Designing a small binder for a bacterial efflux adaptor

How does a helical protein grip a surface made mostly of strands? This site on the periplasmic adaptor subunit of a bacterial efflux transporter mixes proline, phenylalanine and alanine with arginines and small polar residues, so a binder must cover nonpolar surface without stranding polar groups away from water. Every structure and outcome here is a computed prediction, untested by experiment.

The target sequence is: MKKPPHKIILAHAIAGTLACAALYAGWFHAAAHSAPAVPAPAPLLVREGHRLSVPAGSPLRERLRVDAIGESTSSHLLSLPATVEADPARTVNILPPLAGRLLALQVRLGDTVRAGQLLATMSSPDLAQAVADAQKARDALALAERALARAQGVNEAGSNAAKDVEAARSAVVQQTAELRRSEARLRAIGAGDGGDGRVLRIVAPMAGTVTALNVARGAVLNDTNAALMTVSNLERVWVGVSVPENLLGQVAAGQKATVTLASQPGRHFAGTVGFVGTLLDADTRRARARIAFDNPDGSFRPNMFATAQIELPQAAQPQVPSSALLMNNDSVSVFVEVQPWTFERRPVELGREDGERVRIRGGLAAGERVVVQGGVLLND

The starting binder, 67 residues long, is: MSKKRDEDFEKQYQQFKELAKKRGVKIDEELEDFFKLVTGYLANFNMTEETFEEFMKFYREQKKKEE

Predicted structure:
């Protein structure tokens, strides 16, 4: 323990204390601005208001991954119930041309027919009358022609005979017009092809298959709007899809579709939506979309049940991997790199998940840089 | 087509109800709506035991897809 002389110690103590205080303050100021032998490690994060910066030398720079966000336009599949239909443009209902009676039926349900093939024969009171009227008109013309020939022979003798020739010639013109009218009626009925005129022949207007048969031999045909049978060419068919009103805006002609028949669940048939009907069914509130198919092997039969998967284009939306999402108190956010190694937390609205990626409906634009890995390390 | 379709639908729906009763199948509103949806566009469709089984199989498969 050092005890200097009282007077000198006090003077030296005061001066030494002031000098030490000045040197200590200078040394303390120099020590405060000078790092010790080893610099302090860089901070993990630096908060700058709404932004988080990861300084150079931070170990977080090796643990964060930041990627530019791309877009996706992946198709969405819409699955709807459907049925196989005969093509209306390749289907004809065979109507009786007149009321009458079916005499003979030359085909059966399921038969293949050719254009012009005899399907049935029938009788009709109206045909019988038309034949009788035409025969009566032929007889009347023949009579008028004989009267003209007689009048021409007499006319060579005088002027009064010229008046009789004119009258006889006028009668021939009138009976010729009546015969022409009667024969035109027979042709309109379908009896003008050189048959006996007492039997109507009902022929196929096109090649196809008899898909419905509504009559038997001897049937009374009272309603000429009631089909005897239906002939359909099934080489091409439609698959009709019932589209609910709320999805109708998403279904359009030209979209790809895959059809699966309920009877053949292992076979898939690729097609394209041909058209979408504009009218909603009042009871079901659905419109009909139709997909045409070639049917070379007969796999498609009218009235079969099917499922149609229609490809719907999706609007382009930003996608992020699910690892970029931060879940806090029922909110979802991402970290966006606004400057190199400087991030902002941004709330986002989620869309549909596509595997390990999630679409963003709002809060993010394509081309923005987002923390895709390690974002949890930036929380707090 | 609407008048004829309504008459044909009602006839086929009555046969569908009879077959469902025979097999102990309950017809709720969902099943009835699906029947209208699928069979309302069929031409010359006849409800038989075979078509009943095909329809019910199709209905159950469609219901699974909606779940």

The binder meets the target with its second and third helices and the loop between them. Each variant is made from, and compared with, the best design so far, called the incumbent. Mutations are always in the binder.

What happens with Leu37→Glu, which puts a charge on the second helix where leucine packs against the target's Pro81, Ser242 and Arg286? Predicted affinity barely moves, and the starting design stays. Glutamate forms a salt bridge with Arg286 but leaves the other two residues, while the binder's Phe45 reaches the target's Phe305. The gains and losses may simply cancel.

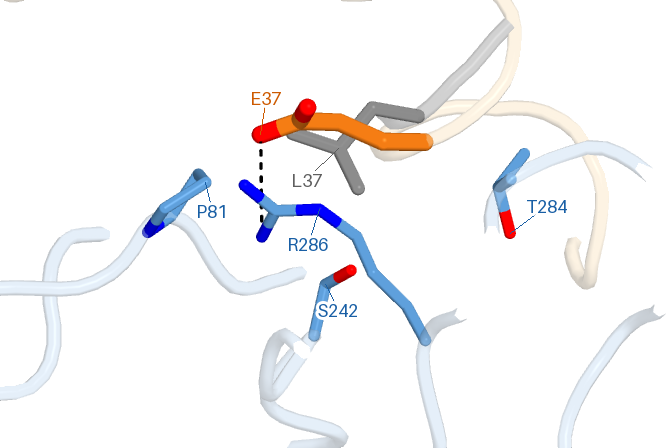
Leu37→Glu near the target's Pro81, Ser242 and Arg286, with the old side chain gray, the new one orange and target residues blue. Dashes in these pictures mark polar contacts in a single prediction; the discussion ignores those that don't recur across predictions.

In the loop, Tyr41 rests on the target's Arg288. How does Tyr41→Trp compare? It is predicted to be harmless but no help, and is not kept. Tryptophan holds on to Arg288 and also touches the target's Asp281, so the extra ring surface seems to earn little among these charges.

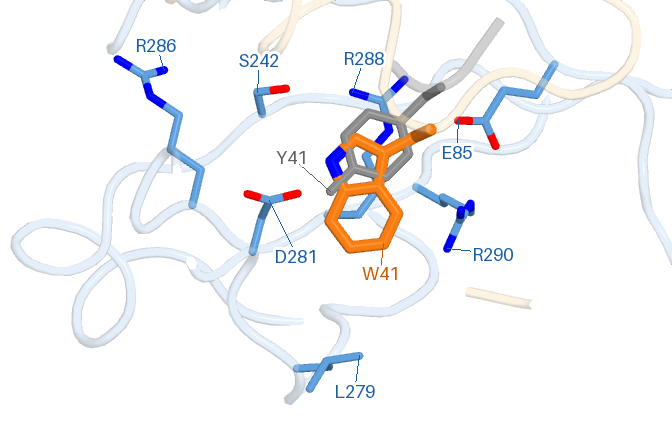
Tyr41→Trp with the target's Asp281 and Arg288.

What about Leu37→Ile, which rearranges the same atoms beside the target's Pro81, Ser242 and Arg286? Predicted affinity rises, and this variant becomes the incumbent. Isoleucine packs on Thr284 and Arg286, and its backbone hydrogen-bonds to Ser242. Branching closer to the backbone may seat the helix more snugly against the nonpolar parts of threonine and arginine.

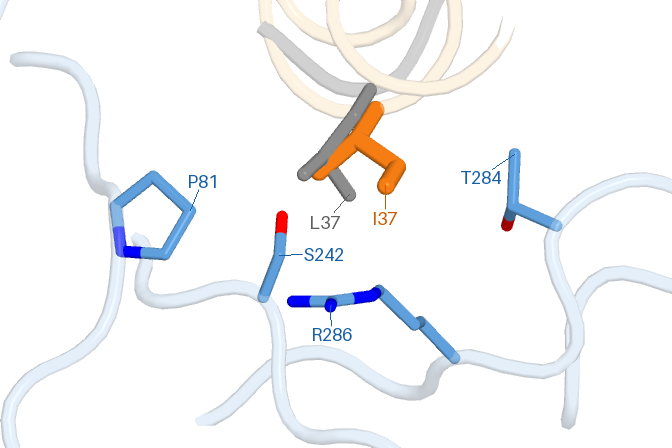
Leu37→Ile among the target's Pro81, Ser242, Thr284 and Arg286.

How do Tyr41→Asn, Asn46→Gln and Lys57→Glu fare together, when only the tyrosine has a steady target contact, with Arg288? The variant is a better predicted binder, and all three mutations carry forward. Asn41 still packs on Arg288, the other two remain off the interface, and the binder's Phe45 settles on the target's Phe305. Position 41 apparently needs no ring, though no single mutation can take the credit.

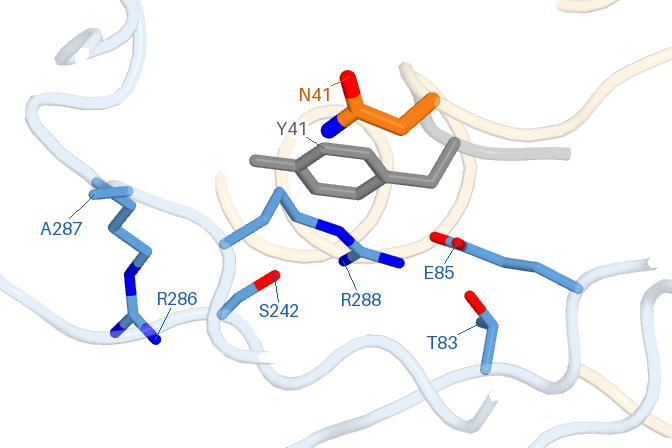
Tyr41→Asn near the target's Ser242, Arg286 and Arg288.

On the third helix, Glu54 lies against the target's Phe305. What does Glu54→Phe do there? Predicted affinity falls sharply, and the incumbent stands. No reliable complex emerges, so there are no contacts to explain the loss. Pairing two rings sounds attractive, but this position may need a flexible side chain with a water-friendly tip.

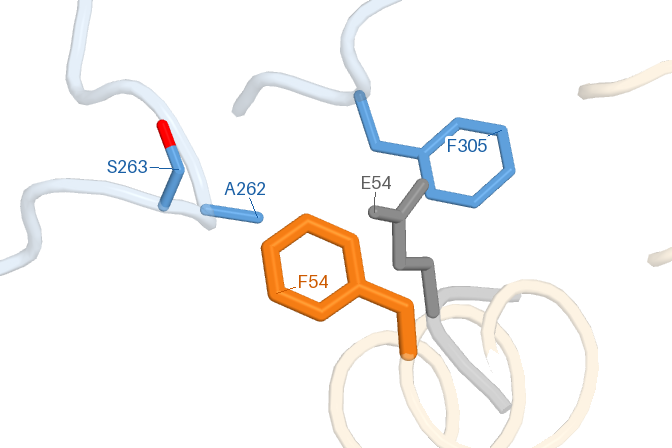
Glu54→Phe beside the target's Ala262, Ser263 and Phe305.

The binder's Phe58 nestles among the target's Pro81, Ala262, Phe305 and Ala306. What follows from Phe58→Trp? The variant underperforms badly in silico and is dropped. Tryptophan keeps those neighbors and adds hydrogen bonds to Thr307 and the Ala306 backbone. The binder's Thr39 and Gln62 also gain packing, but its Phe34 loses Pro81. The larger ring probably disturbs the surrounding fit, a reminder that added contacts can carry a cost.

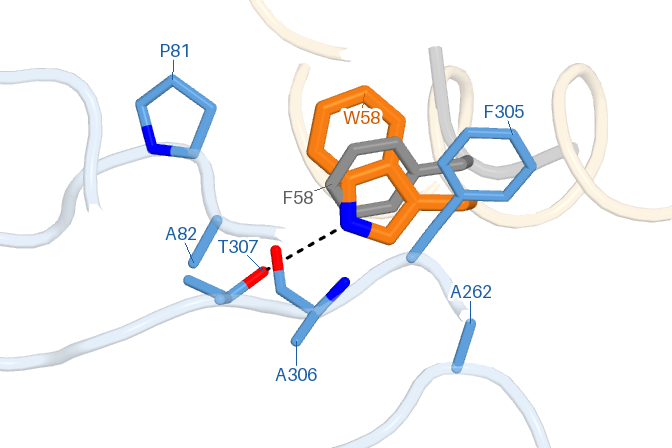
Phe58→Trp among the target's Pro81, Ala262, Phe305, Ala306 and Thr307.

Ala43, in the loop, hydrogen-bonds through its backbone to the target's Asn303. Does Ala43→Ile change anything? Predicted affinity is about level, so alanine stays. The bond persists and isoleucine finds no new partner, as expected if the backbone does the work.

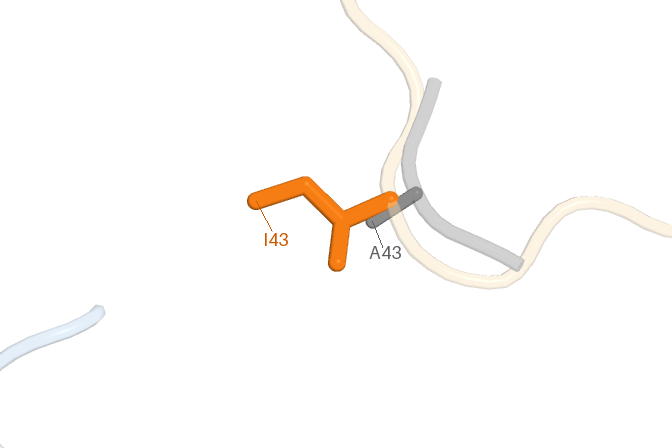
Ala43→Ile, with no target residue near enough to be drawn.

What comes of combining Phe34→Arg, Ala43→Thr and Phe58→Tyr, where both phenylalanines touch the target's Pro81 and the alanine bonds to Asn303? This is a poorer predicted binder, and it is set aside. It docks differently, with Arg34 forming a salt bridge to the target's Asp193, Thr43 hydrogen-bonding to Asn93, and Tyr58 lying on Ala115 and Gly116. Adding polar groups around Pro81 plausibly makes the original site less attractive.

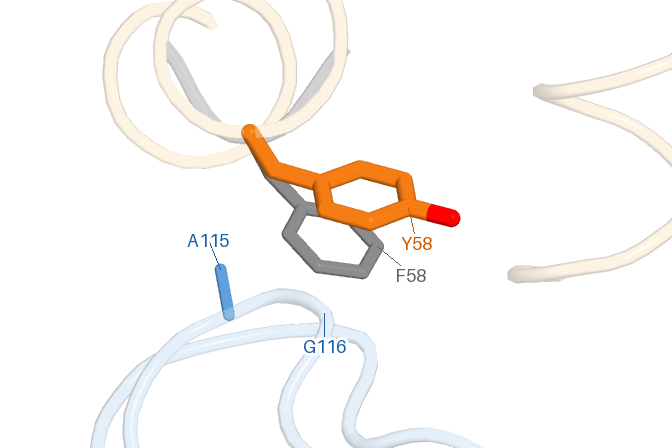
Phe58→Tyr near the target's Ala115 and Gly116, with the old binder laid onto the new pose.

The binder's Leu42 packs on the target's Thr83 and Asn303, Ala43 bonds to Asn303, and Phe58 sits between Pro81 and Phe305. How do Leu42→Phe, Ala43→Val and Phe58→Met perform? Predicted affinity is much lower, and none is kept. The binder has no dependable placement. All three replacements are nonpolar, which suggests that shape matters as well as greasiness.

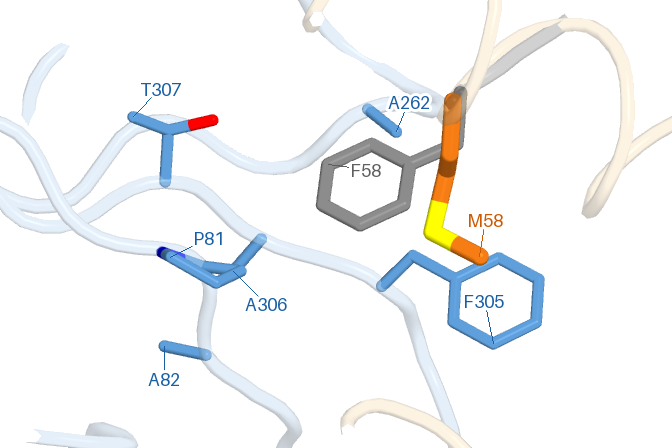
Phe58→Met near the target's Pro81 and Phe305, with the variant laid onto the incumbent's pose.

What if Glu54→Leu, Phe55→Thr and Phe58→Leu replace three side chains that all touch the target's Phe305? The set is predicted to be very harmful and is discarded. Its docking is uncertain. Removing two rings may dismantle the cradle around Phe305, although the lost glutamate could also contribute.

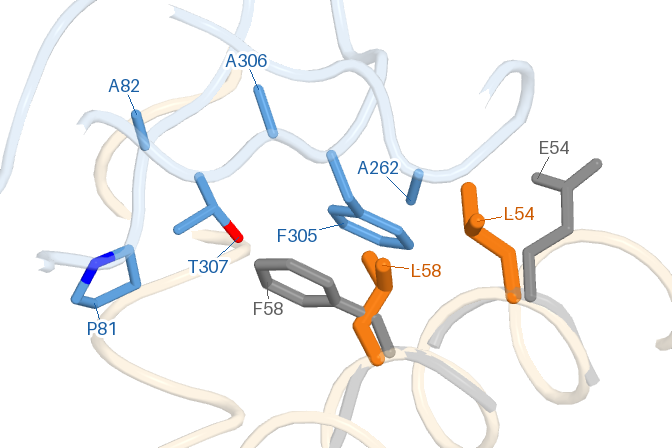
Phe58→Leu and Glu54→Leu near the target's Pro81 and Phe305, with the variant laid onto the incumbent's pose.

The binder's Ile37 packs on the target's Thr284 and Arg286, Leu42 on Thr83 and Asn303, and Phe45 on Asn303 and Phe305. Where do Ile37→Gln, Leu42→Ser and Phe45→Met lead? Predicted affinity falls steeply, leaving the incumbent in place. No trustworthy arrangement is found. Since position 37 tolerated glutamate earlier, the loop mutations are the likelier suspects, but this variant cannot separate them.

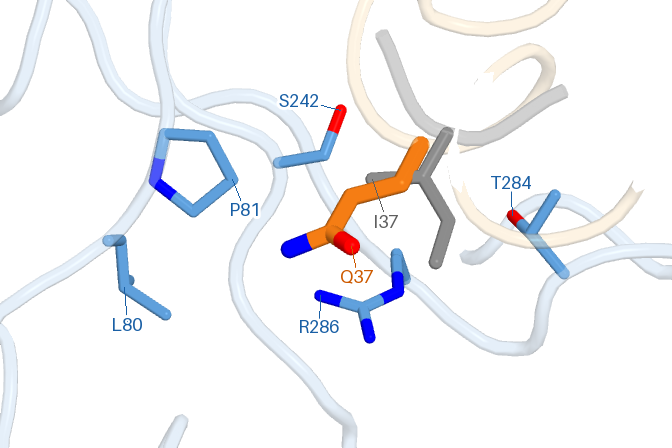
Ile37→Gln near the target's Ser242, Thr284 and Arg286.

How does Ala43→Ser affect the backbone link to the target's Asn303? The variant performs much like the incumbent in silico and is not adopted. The hydrogen bond survives, as it does with isoleucine, again suggesting that this side chain matters little.

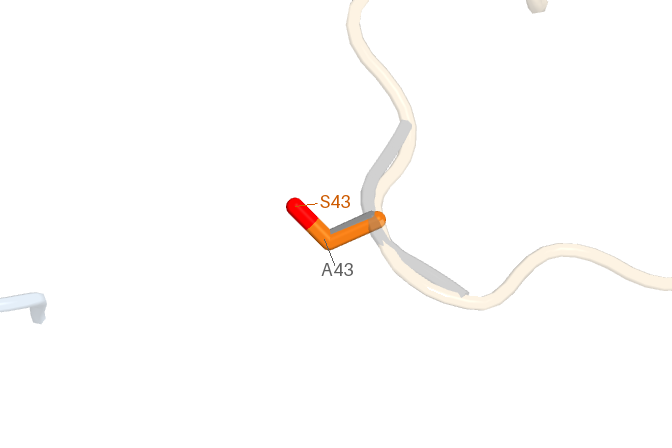
Ala43→Ser, with no target residue close enough to appear.

And Phe45→Leu alone, at the loop position that packs on the target's Asn303 and Phe305? The result is a far poorer predicted binder, so phenylalanine stays. Leucine only grazes Asn303 and no longer meets Phe305. It probably lacks the reach and flat face needed to span them.

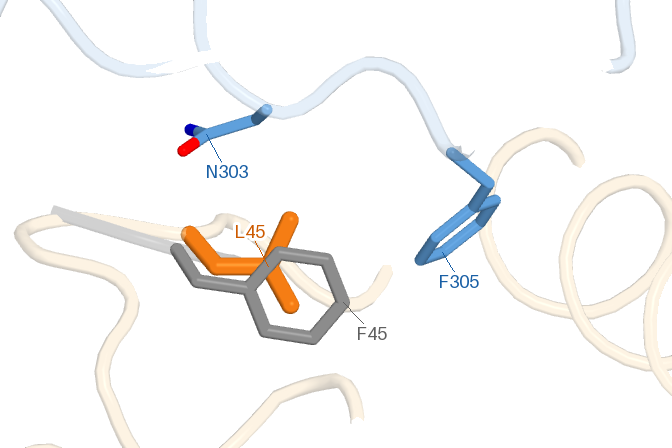
Phe45→Leu beside the target's Asn303 and Phe305.

The binder's Thr51 just brushes the target's Phe305, while Glu54 and Phe58 pack against it. What is the effect of Thr51→Ile, Glu54→Leu and Phe58→Val? Predicted affinity is far lower, and the incumbent remains. The complex cannot be modelled with confidence. Valine may leave a gap where the ring sat, and two added β-branched residues could also weaken the helix.

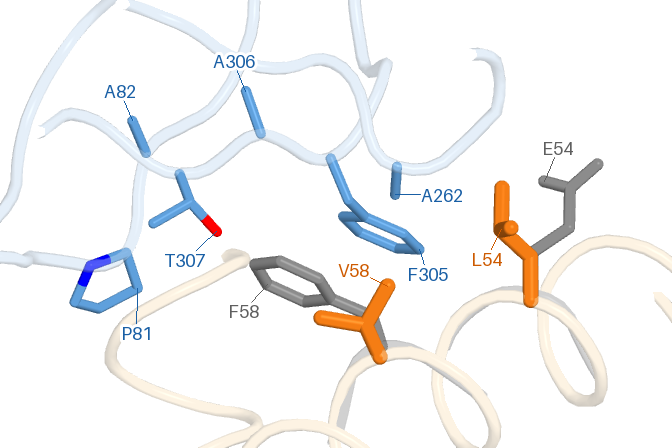
Phe58→Val and Glu54→Leu near the target's Pro81 and Phe305, with the variant laid onto the incumbent's pose.

What about Leu42→Ile, Phe55→Tyr and Phe58→Met, with the leucine on the target's Thr83 and Asn303 and both rings on Phe305? The variant underperforms heavily in silico and is not kept. No convincing pose appears. The mutations look conservative, but like every variant that replaces Phe58, this one may upset closely fitted packing.

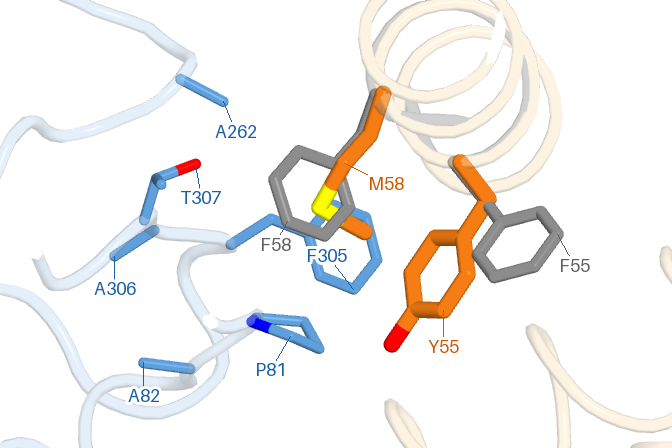
Phe58→Met and Phe55→Tyr near the target's Pro81 and Phe305, with the variant laid onto the incumbent's pose.

The binder's Asp33 has no steady target contact, Val38 packs on the target's Phe305, and Lys65 skims Thr307. How do Asp33→Leu, Val38→Ala and Lys65→Leu turn out? This variant outperforms the incumbent in silico and replaces it. Leu33 packs on Thr284, Ala38 lightly touches Thr83 and Phe305, and Leu65 grazes Ser79 and Thr307. The binder's Thr39 now meets Phe305, and its Gln62 packs on Pro81. Leucine may extend the nonpolar footprint while alanine lets the helix settle closer, but their shares are unknown.

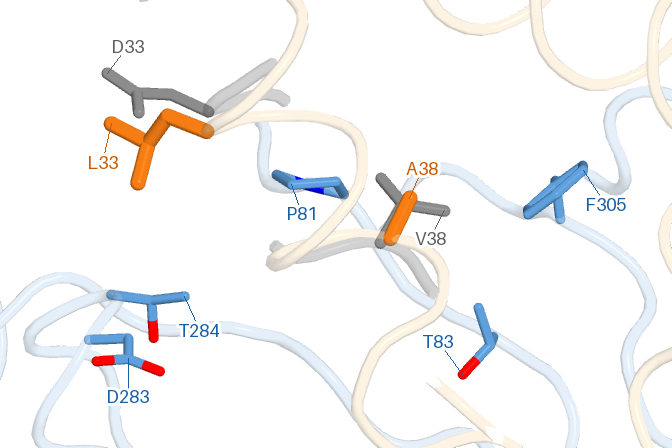
Val38→Ala and Asp33→Leu near the target's Thr83, Thr284 and Phe305.

That variant is the best overall, with a confidently modelled interface and predicted affinity far higher than at the start. It carries Asp33→Leu, Leu37→Ile, Val38→Ala, Tyr41→Asn, Asn46→Gln, Lys57→Glu and Lys65→Leu.

Its sequence is: MSKKRDEDFEKQYQQFKELAKKRGVKIDEELELFFKIATGNLANFQMTEETFEEFMEFYREQKKLEE

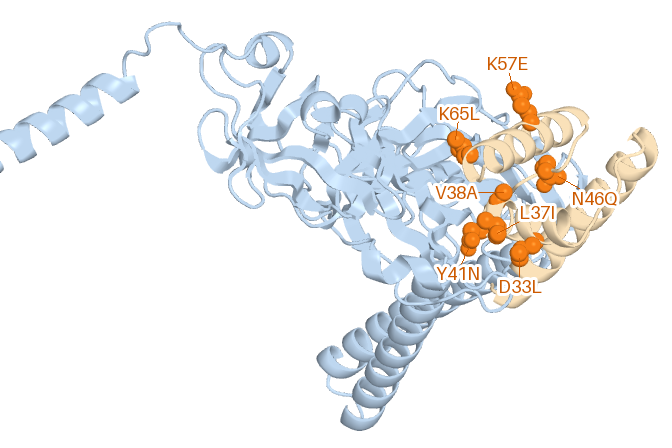
The final complex, with the target pale blue, the binder pale orange and side chains that differ from the start as orange spheres.

So what does this target want? The predictions favor close nonpolar packing around its Pro81 and Phe305, supplied by the binder's Phe34, Phe55 and especially Phe58, with Thr39 and Glu54 alongside. They also favor keeping Phe45, even though it is not a steady contact in the final model. Isoleucine at binder position 37 suits the target's Thr284 and Arg286, and Leu33, Ala38 and Leu65 are favored as a group. In the binder's loop, Leu42 covers the target's Thr83 and Asn303, asparagine suffices at 41, and position 43 offers a backbone hydrogen bond with alanine, serine or isoleucine alike. The binder's Gln62 adds a hydrogen bond to the target's Thr307.

The predictions argue against phenylalanine at binder position 54, leucine at 45, tryptophan at 58, and replacing several residues of the aromatic cluster at once. At this site they favor a close fit over extra bulk or a salt bridge gained at the expense of packing.